# Mutating a nanobody against an Ammoniphilus flagellar protein

A proline stood at the heart of this binding site, offering its nonpolar ring between a helical face and a cysteine-bearing loop. It belonged to a flagellar protein from an unclassified Ammoniphilus, possibly just one domain of it, and the binder was a 124-residue nanobody. All structures and outcomes here were computer predictions, with nothing measured at the bench.

Target sequence: MSLSNCPECGKLYVRTRIDMCPDCVKKIEEDIAKCTSYLKSNPKSTIQDVSEATGLSVKRITKFILKKRIVLEDYPNLDYPCDRCGTLIRNNRVCVDCYQNINSLVQTFKNKNRIIK

Starting nanobody: QVQLVESGGGLVQAGGSLTLSCVASGRTYLIFAMGWFRQAPGKEREFVAAINWVGGFPNYADSVKGRFTISRDDAKNTVYLQMNSLKPEETAVYYCAANVSPGPPRSEEDYNYWGQGTQVTVSS

Folding the sequences together gives this model.
């Protein structure tokens, strides 16, 4: 028997193959169904539109998209926010500008290390 | 449509610590970011810290980096600002703000909803 805290709600549960408690699994499946049901009828909706219609947070809907539970192929306006700056994107966790900023900082540190030695 | 209520302000000695809280209510599912601004007497309101609601990534003004920490509790729709090593020049009214539009919130014009403010006074 392995007791763990559910990463979604914090409750202790007996850990099996699933990394969250059964109540949270049911809630997630219900929430995904709300999103997909709405999107089937409203395929041009933005993430804000889905959030408003379902009462689900943009963060929660984004998580469903990133875990491939909502597939963006059929939904041309269902962009989700960049993890770092919040600009709407359709792939990866960060936008191009944030990615380039990270790479530029890494290259600067590498150049400094070569010069300093 | 989003209401913000700050708490935790007060009087503190220089070098001391305070934690501010901001509770969001109403249509909180629309929030993209929450943050803190401050306004000292006779000065313009200035950015202090923000946290992106999706990624949880914090951003800080240069003047507070290393001393202030912003965090959040999603279940309570609450953001916290832990302020350590406070200086007298940080005496100000601190305002909680929320952004319900996508994109980077870089200035006060990017925030849609504001709290009433909480006074922080740092004495010498």
């Amino acid at each position: 028997m392995s007791l763990s805290n559910c990463p979604e709600c914090g409750k202790l549960y007996v850990r099996t193959r699933i990394d969250m408690c059964p109540d949270c699994v049911k809630k997630i499946e219900e929430d995904i169904a709300k999103c997909t049901s709405y999107l089937k009828s409203n395929p041009k909706s933005t993430i804000q539109d889905v959030s408003e219609a379902t009462g689900l947070s943009v963060k929660r809907i984004t998580k469903f998209i990133l875990k491939k539970r909502i597939v963006l192929e059929d939904y041309p306006n269902l962009d989700y926010p960049c993890d770092r700056c919040g600009t709407l994107i359709r792939n990866n966790r960060v936008c191009v500008d944030c990615y380039q900023n990270i790479n530029s900082l890494v290259q600067t540190f590498k150049n400094k290390n070569r010069i300093i030695k | 449509q989003v209401q913000l209520v700050e708490s935790g302000g007060g009087l503190v000695q220089a070098g001391g610590s305070l934690t501010l809280s901001c509770v969001a209510s109403g249509r909180t599912y629309l929030i993209f970011a929450m943050g803190w601004f401050r306004q000292a007497p006779g000065k313009e309101r200035e950015f202090v810290a923000a946290i992106n609601w999706v990624g949880g990534f914090p951003n800080y003004a240069d003047s507070v980096k290393g001393r202030f920490t912003i965090s959040r509790d999603d279940a309570k729709n609450t953001v916290y600002l832990q302020m350590n090593s406070l200086k007298p020049e940080e005496t100000a009214v601190y305002y909680c703000a929320a952004n319900v539009s996508p994109g980077p919130p870089r200035s006060e014009e990017d925030y849609n909803y504001w709290g009433q403010g909480t006074q922080v006074t740092v004495s010498s």

Numbering runs sequentially along each chain, rather than following an antibody scheme. Every mutation was made in the nanobody and compared with the working design, the best one so far.

## Step 1: phenylalanine 32 to valine, proline 105 to valine

This pair was predicted to be damaging and was dropped. Phe32 in CDR1 had rested against the target's Gln48, Val58 and Pro81, while Pro105 in CDR3 grazed its Cys85. Valine may have underfilled the first spot or loosened the loop at the second, but the variant could not be placed reliably.

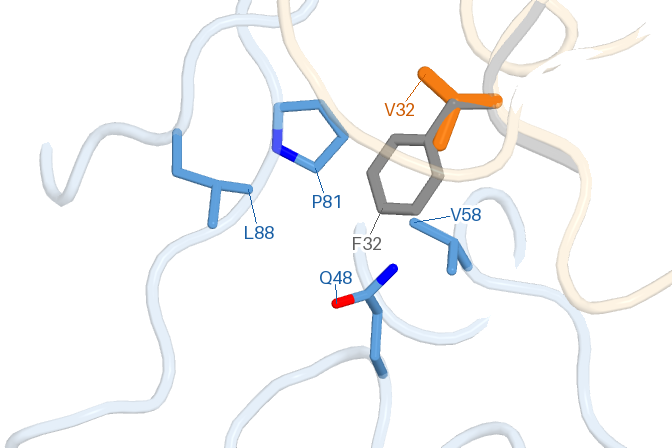
Phenylalanine 32 to valine, overlaid on the earlier pose near Gln48, Val58 and Pro81, with the old side chain gray, the new one orange and target residues blue. In every panel, a dashed line is a polar contact in that particular model; the text goes by what most predictions agree on, which may be fewer bonds.

## Step 2: glycine 55 to histidine

Predicted affinity was lower, so glycine stayed. Gly55 in CDR2 had only brushed the target's Asp83. A ring might have crowded that spot, though no dependable pose emerged to show it.

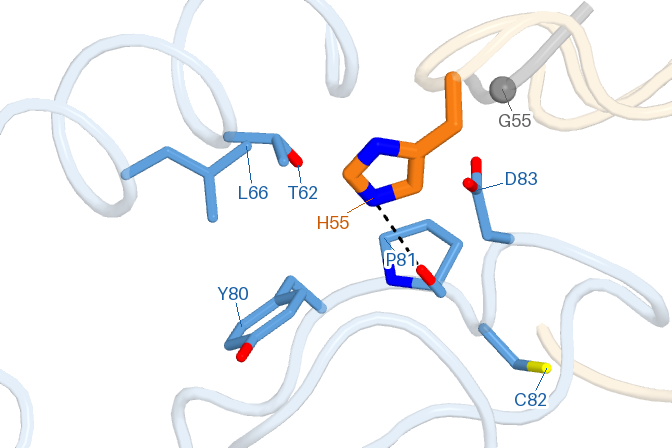
Glycine 55 to histidine beside the target's Pro81, Cys82 and Asp83.

## Step 3: valine 54 to serine

Serine was predicted to be damaging and was discarded. Val54 in CDR2 had nestled among the target's Val58, Lys59, Thr62 and Pro81. The binding mode became uncertain, perhaps because a small polar side chain covered that largely nonpolar pocket poorly.

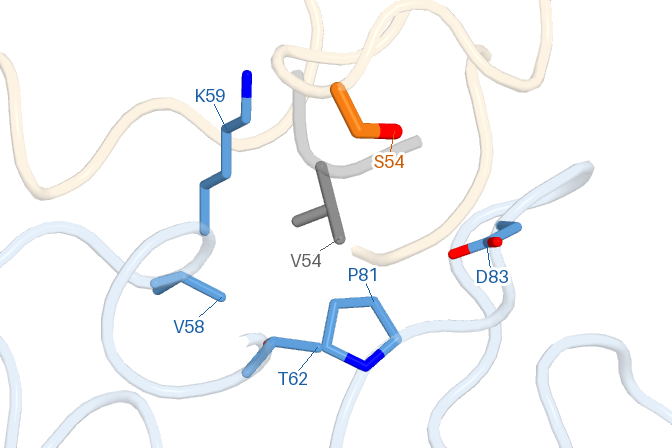
Valine 54 to serine, overlaid on the earlier pose among the target's Val58, Lys59, Thr62 and Pro81.

## Step 4: tyrosine 29 to aspartate, glycine 55 to lysine

Together these lowered predicted affinity, and neither was kept. Tyr29 in CDR1 had lain against the target's Ser51, Gly55 and Ser57, its backbone hydrogen-bonding to Ser51 and the Val58 backbone. Aspartate brought negative charge near the target's Glu52, and lysine added bulk to CDR2. Either could have explained the unsettled pose.

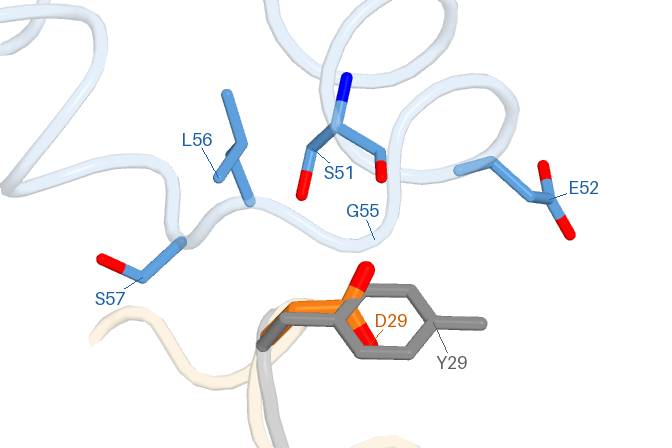
Tyrosine 29 to aspartate, overlaid on the earlier pose near the target's Ser51, Glu52 and Ser57.

## Step 5: phenylalanine 32 to leucine

Leucine gave lower predicted affinity and was set aside. It kept position 32 hydrophobic, yet no clear placement survived. The target's Gln48, Val58 and Pro81 seemed to favor the flat ring over a branched chain.

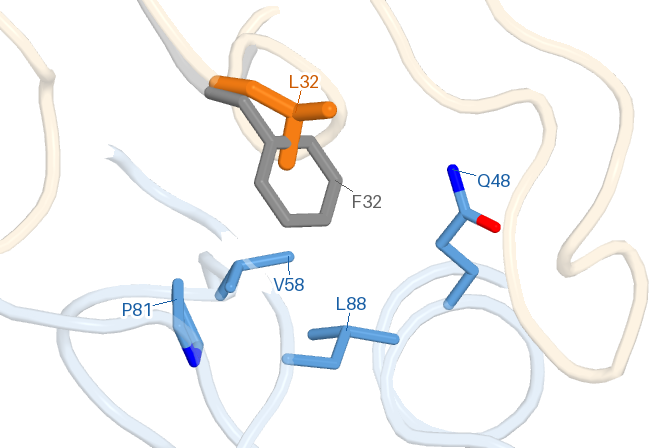
Phenylalanine 32 to leucine, overlaid on the earlier pose by the target's Gln48, Val58 and Pro81.

## Step 6: tyrosine 29 to phenylalanine, leucine 30 to aspartate

The combination was predicted to be damaging, leaving the working design unchanged. Position 29 lost its hydroxyl, while its CDR1 neighbor Leu30, which had skimmed the target's Gln48 and Ser51, became charged. Without a trustworthy pose, the two effects could not be separated.

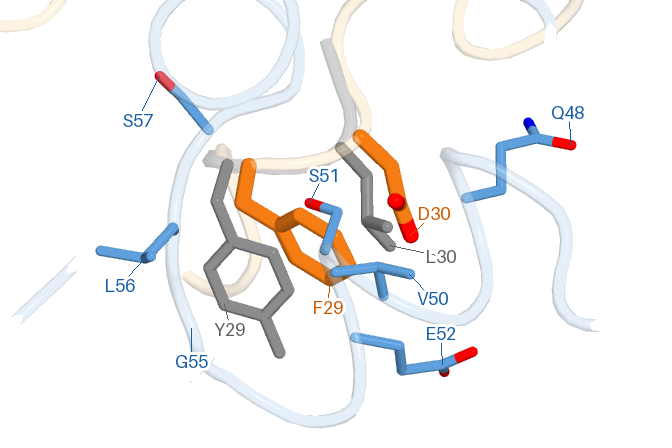
Tyrosine 29 to phenylalanine and leucine 30 to aspartate, overlaid on the earlier pose near the target's Gln48, Ser51 and Glu52.

## Step 7: phenylalanine 32 to tryptophan

Predicted affinity fell, and Phe32 remained. Tryptophan offered a larger aromatic surface to the target's Val58 and Pro81 but found no convincing fit. Alongside the leucine result, this suggested that size and shape both mattered.

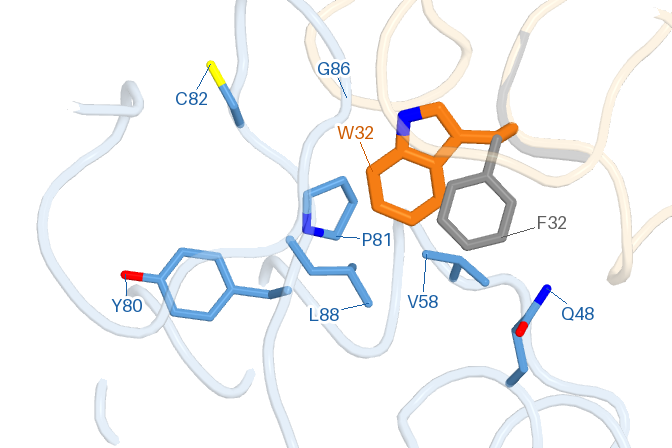
Phenylalanine 32 to tryptophan, overlaid on the earlier pose near the target's Gln48, Val58 and Pro81.

## Step 8: asparagine 59 to aspartate, proline 104 to alanine

These mutations were predicted to be damaging and went no further. Asn59 in CDR2 had lightly touched the target's Arg84, and Pro104 in CDR3 its Cys85 and Thr87. Aspartate could in principle pair with arginine, while alanine would make the loop more flexible. Such faint contacts did not explain why the pose became unreliable.

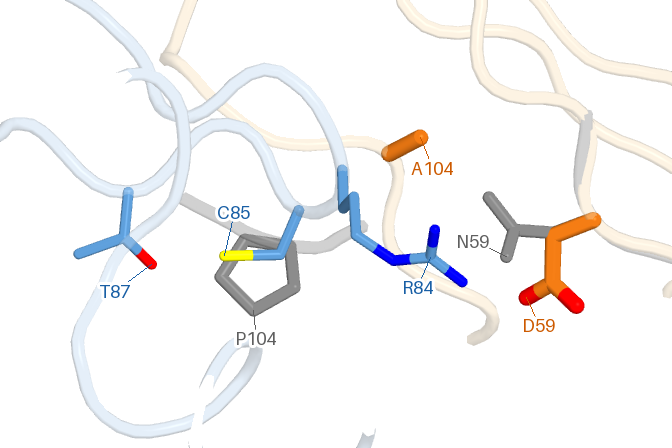
Asparagine 59 to aspartate and proline 104 to alanine, overlaid on the earlier pose by the target's Arg84, Cys85 and Thr87.

## Step 9: serine 101 to threonine

Threonine lowered predicted affinity and was not retained. Ser101 in CDR3 had scarcely reached the target's Gln48. One extra methyl group left the binding mode in doubt, for reasons the contacts did not reveal.

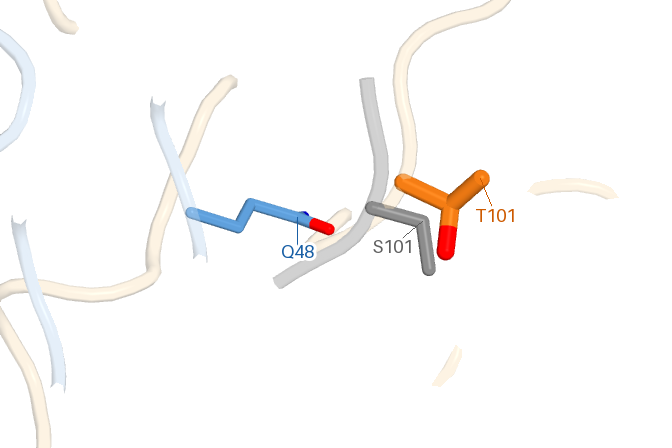
Serine 101 to threonine next to the target's Gln48.

## Step 10: tyrosine 29 to phenylalanine

Alone, this mutation was also predicted to be damaging, so tyrosine stayed. Tyr29 had made its hydrogen bonds through the backbone, yet removing the hydroxyl left no secure pose. Possibly the exposed surface around the target's Ser51 and Ser57 suited a side chain with some polarity.

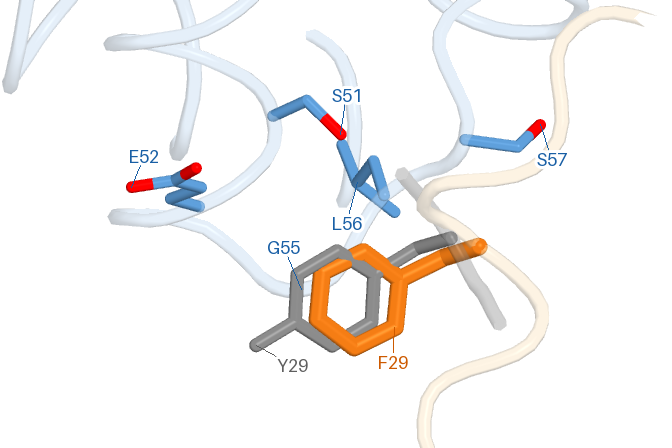
Tyrosine 29 to phenylalanine near the target's Ser51, Gly55 and Ser57.

## Step 11: valine 54 to leucine

Predicted affinity was lower with leucine, and valine was retained. The longer side chain remained nonpolar, but the complex could not be modelled with confidence. Given the serine result, the pocket between the target's Val58, Thr62 and Pro81 appeared to need something both hydrophobic and compact.

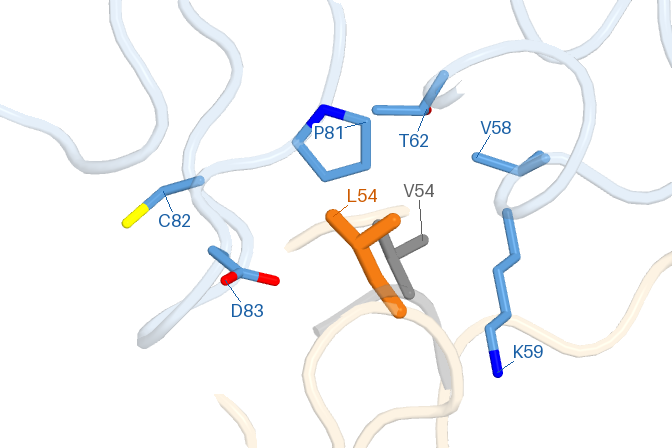
Valine 54 to leucine among the target's Val58, Lys59, Thr62 and Pro81.

## Step 12: valine 54 to glutamate, glycine 55 to threonine

This CDR2 pair was predicted to be damaging and was abandoned. Glutamate might have reached the target's Lys59, but it put charge where valine had packed, while threonine added a branched side chain near the target's Asp83. No firm pose showed which mattered more.

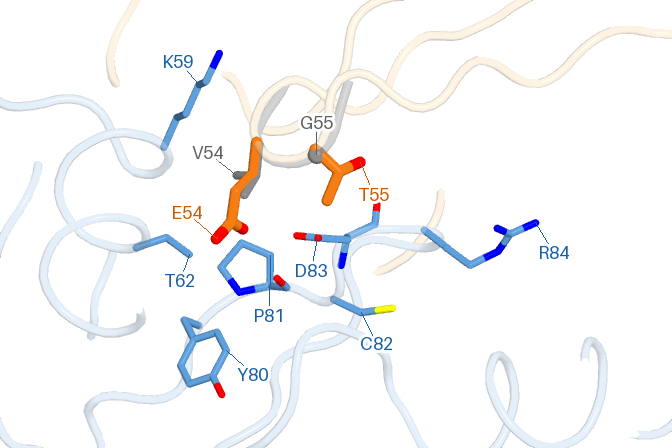
Valine 54 to glutamate and glycine 55 to threonine, overlaid on the earlier pose near the target's Lys59, Pro81 and Asp83.

## Step 13: phenylalanine 32 to tyrosine, glycine 103 to leucine

Lower predicted affinity ruled this pair out. Gly103 in CDR3 had formed a main-chain hydrogen bond with the target's Gly86, a close approach that leucine might obstruct. Tyrosine added a hydroxyl to the ring facing the target's Pro81. The placement was uncertain, and neither mutation could be singled out.

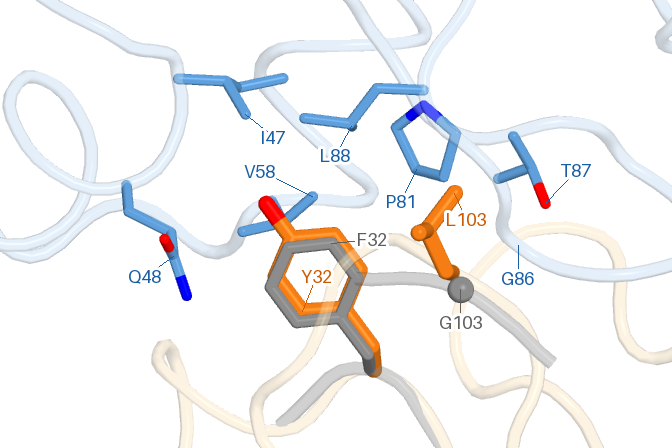
Phenylalanine 32 to tyrosine and glycine 103 to leucine, overlaid on the earlier pose near the target's Val58, Pro81 and Gly86.

## Step 14: proline 102 to asparagine, glycine 103 to arginine

The two were predicted to be damaging, and the working design stood. Pro102 had leaned on the target's Leu88 beside the Gly103 backbone bond. Replacing a rigid ring and a glycine may have reshaped CDR3, although no reliable structure confirmed this.

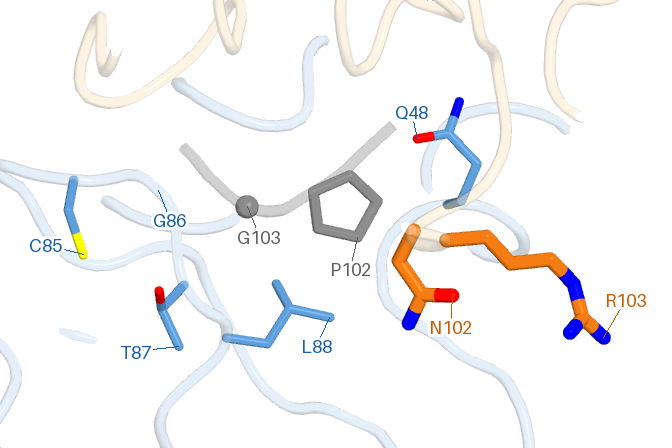
Proline 102 to asparagine and glycine 103 to arginine by the target's Gly86, Thr87 and Leu88.

## Step 15: glycine 55 to serine, proline 58 to threonine

Predicted affinity was much higher, and this variant became the working design. Where glycine had hardly met the target's Asp83, Ser55 packed against it and hydrogen-bonded to its backbone. Nearby, the nanobody's Asn52 gained hydrogen bonds to the backbone of the target's Cys82 and Asp83.

Serine plausibly fitted where histidine, lysine and threonine were too bulky, though the last two were tested only in pairs. Position 58, also in CDR2, made no lasting target contact before or after, but losing proline could have helped the loop settle. The credit therefore belonged to the pair.

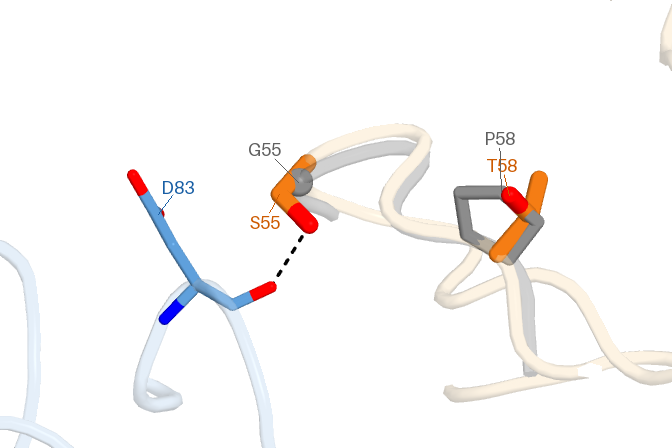
Glycine 55 to serine and proline 58 to threonine, with the target's Asp83.

## Step 16: tyrosine 29 to asparagine

Asparagine was predicted to be advantageous and joined Ser55 and Thr58 in the working design. Asn29 kept both backbone hydrogen bonds and still packed against the target's Gly55 and Ser57. It traded tyrosine's packing on the target's Ser51 and Glu52 for hydrogen bonds to the side chain and backbone of Ser51, while the nanobody's Leu30 took over that packing.

A neutral amide can both donate and accept hydrogen bonds, which probably suited this spot better than phenylalanine's bare ring or aspartate's charge.

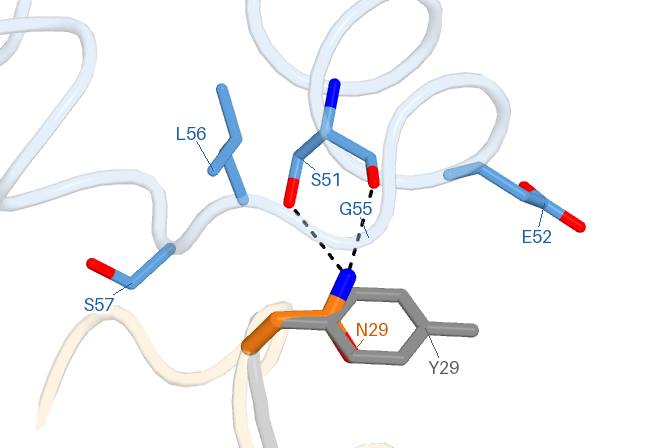
Tyrosine 29 to asparagine beside the target's Ser51, Glu52, Gly55 and Ser57.

## What this target wants from a binder

The best design carried Asn29, Ser55 and Thr58. Its modelled interface was confident, and its predicted affinity was much higher than at the start.

Final nanobody: QVQLVESGGGLVQAGGSLTLSCVASGRTNLIFAMGWFRQAPGKEREFVAAINWVSGFTNYADSVKGRFTISRDDAKNTVYLQMNSLKPEETAVYYCAANVSPGPPRSEEDYNYWGQGTQVTVSS

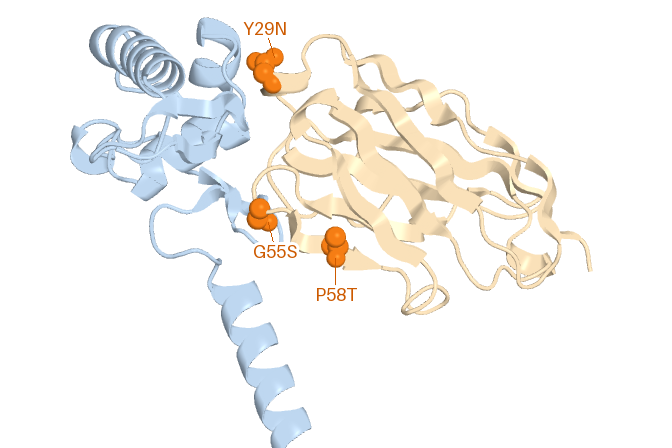
The final complex, with the target pale blue, the nanobody pale orange and side chains differing from the start as orange spheres.

The predictions favored a closely fitted hydrophobic center, with the nanobody's Phe32 and Val54 sharing the target's Val58 and Pro81. Around it they favored small, neutral hydrogen-bonding side chains: Asn29 against the target's Ser51, and Asn52 and Ser55 against the backbone of its Cys82 and Asp83 stretch, with Thr58 accompanying them.

In CDR3, the preferred arrangement kept Pro102 on the target's Leu88, Gly103 bonded to its Gly86, and Pro104 on its Cys85. The nanobody's Phe57 rested on the target's Arg84, and its Arg27 and Asp74 formed salt bridges with the target's Glu52 and Lys59, though none of these three was varied.

The predictions argued against resizing the nanobody's side chains at 32 or 54, making 54 polar, adding bulk at 55, or placing phenylalanine at 29. More tentatively, since they were tested only in pairs, negative charge at 29 or 30 and large residues at 103 also looked best avoided.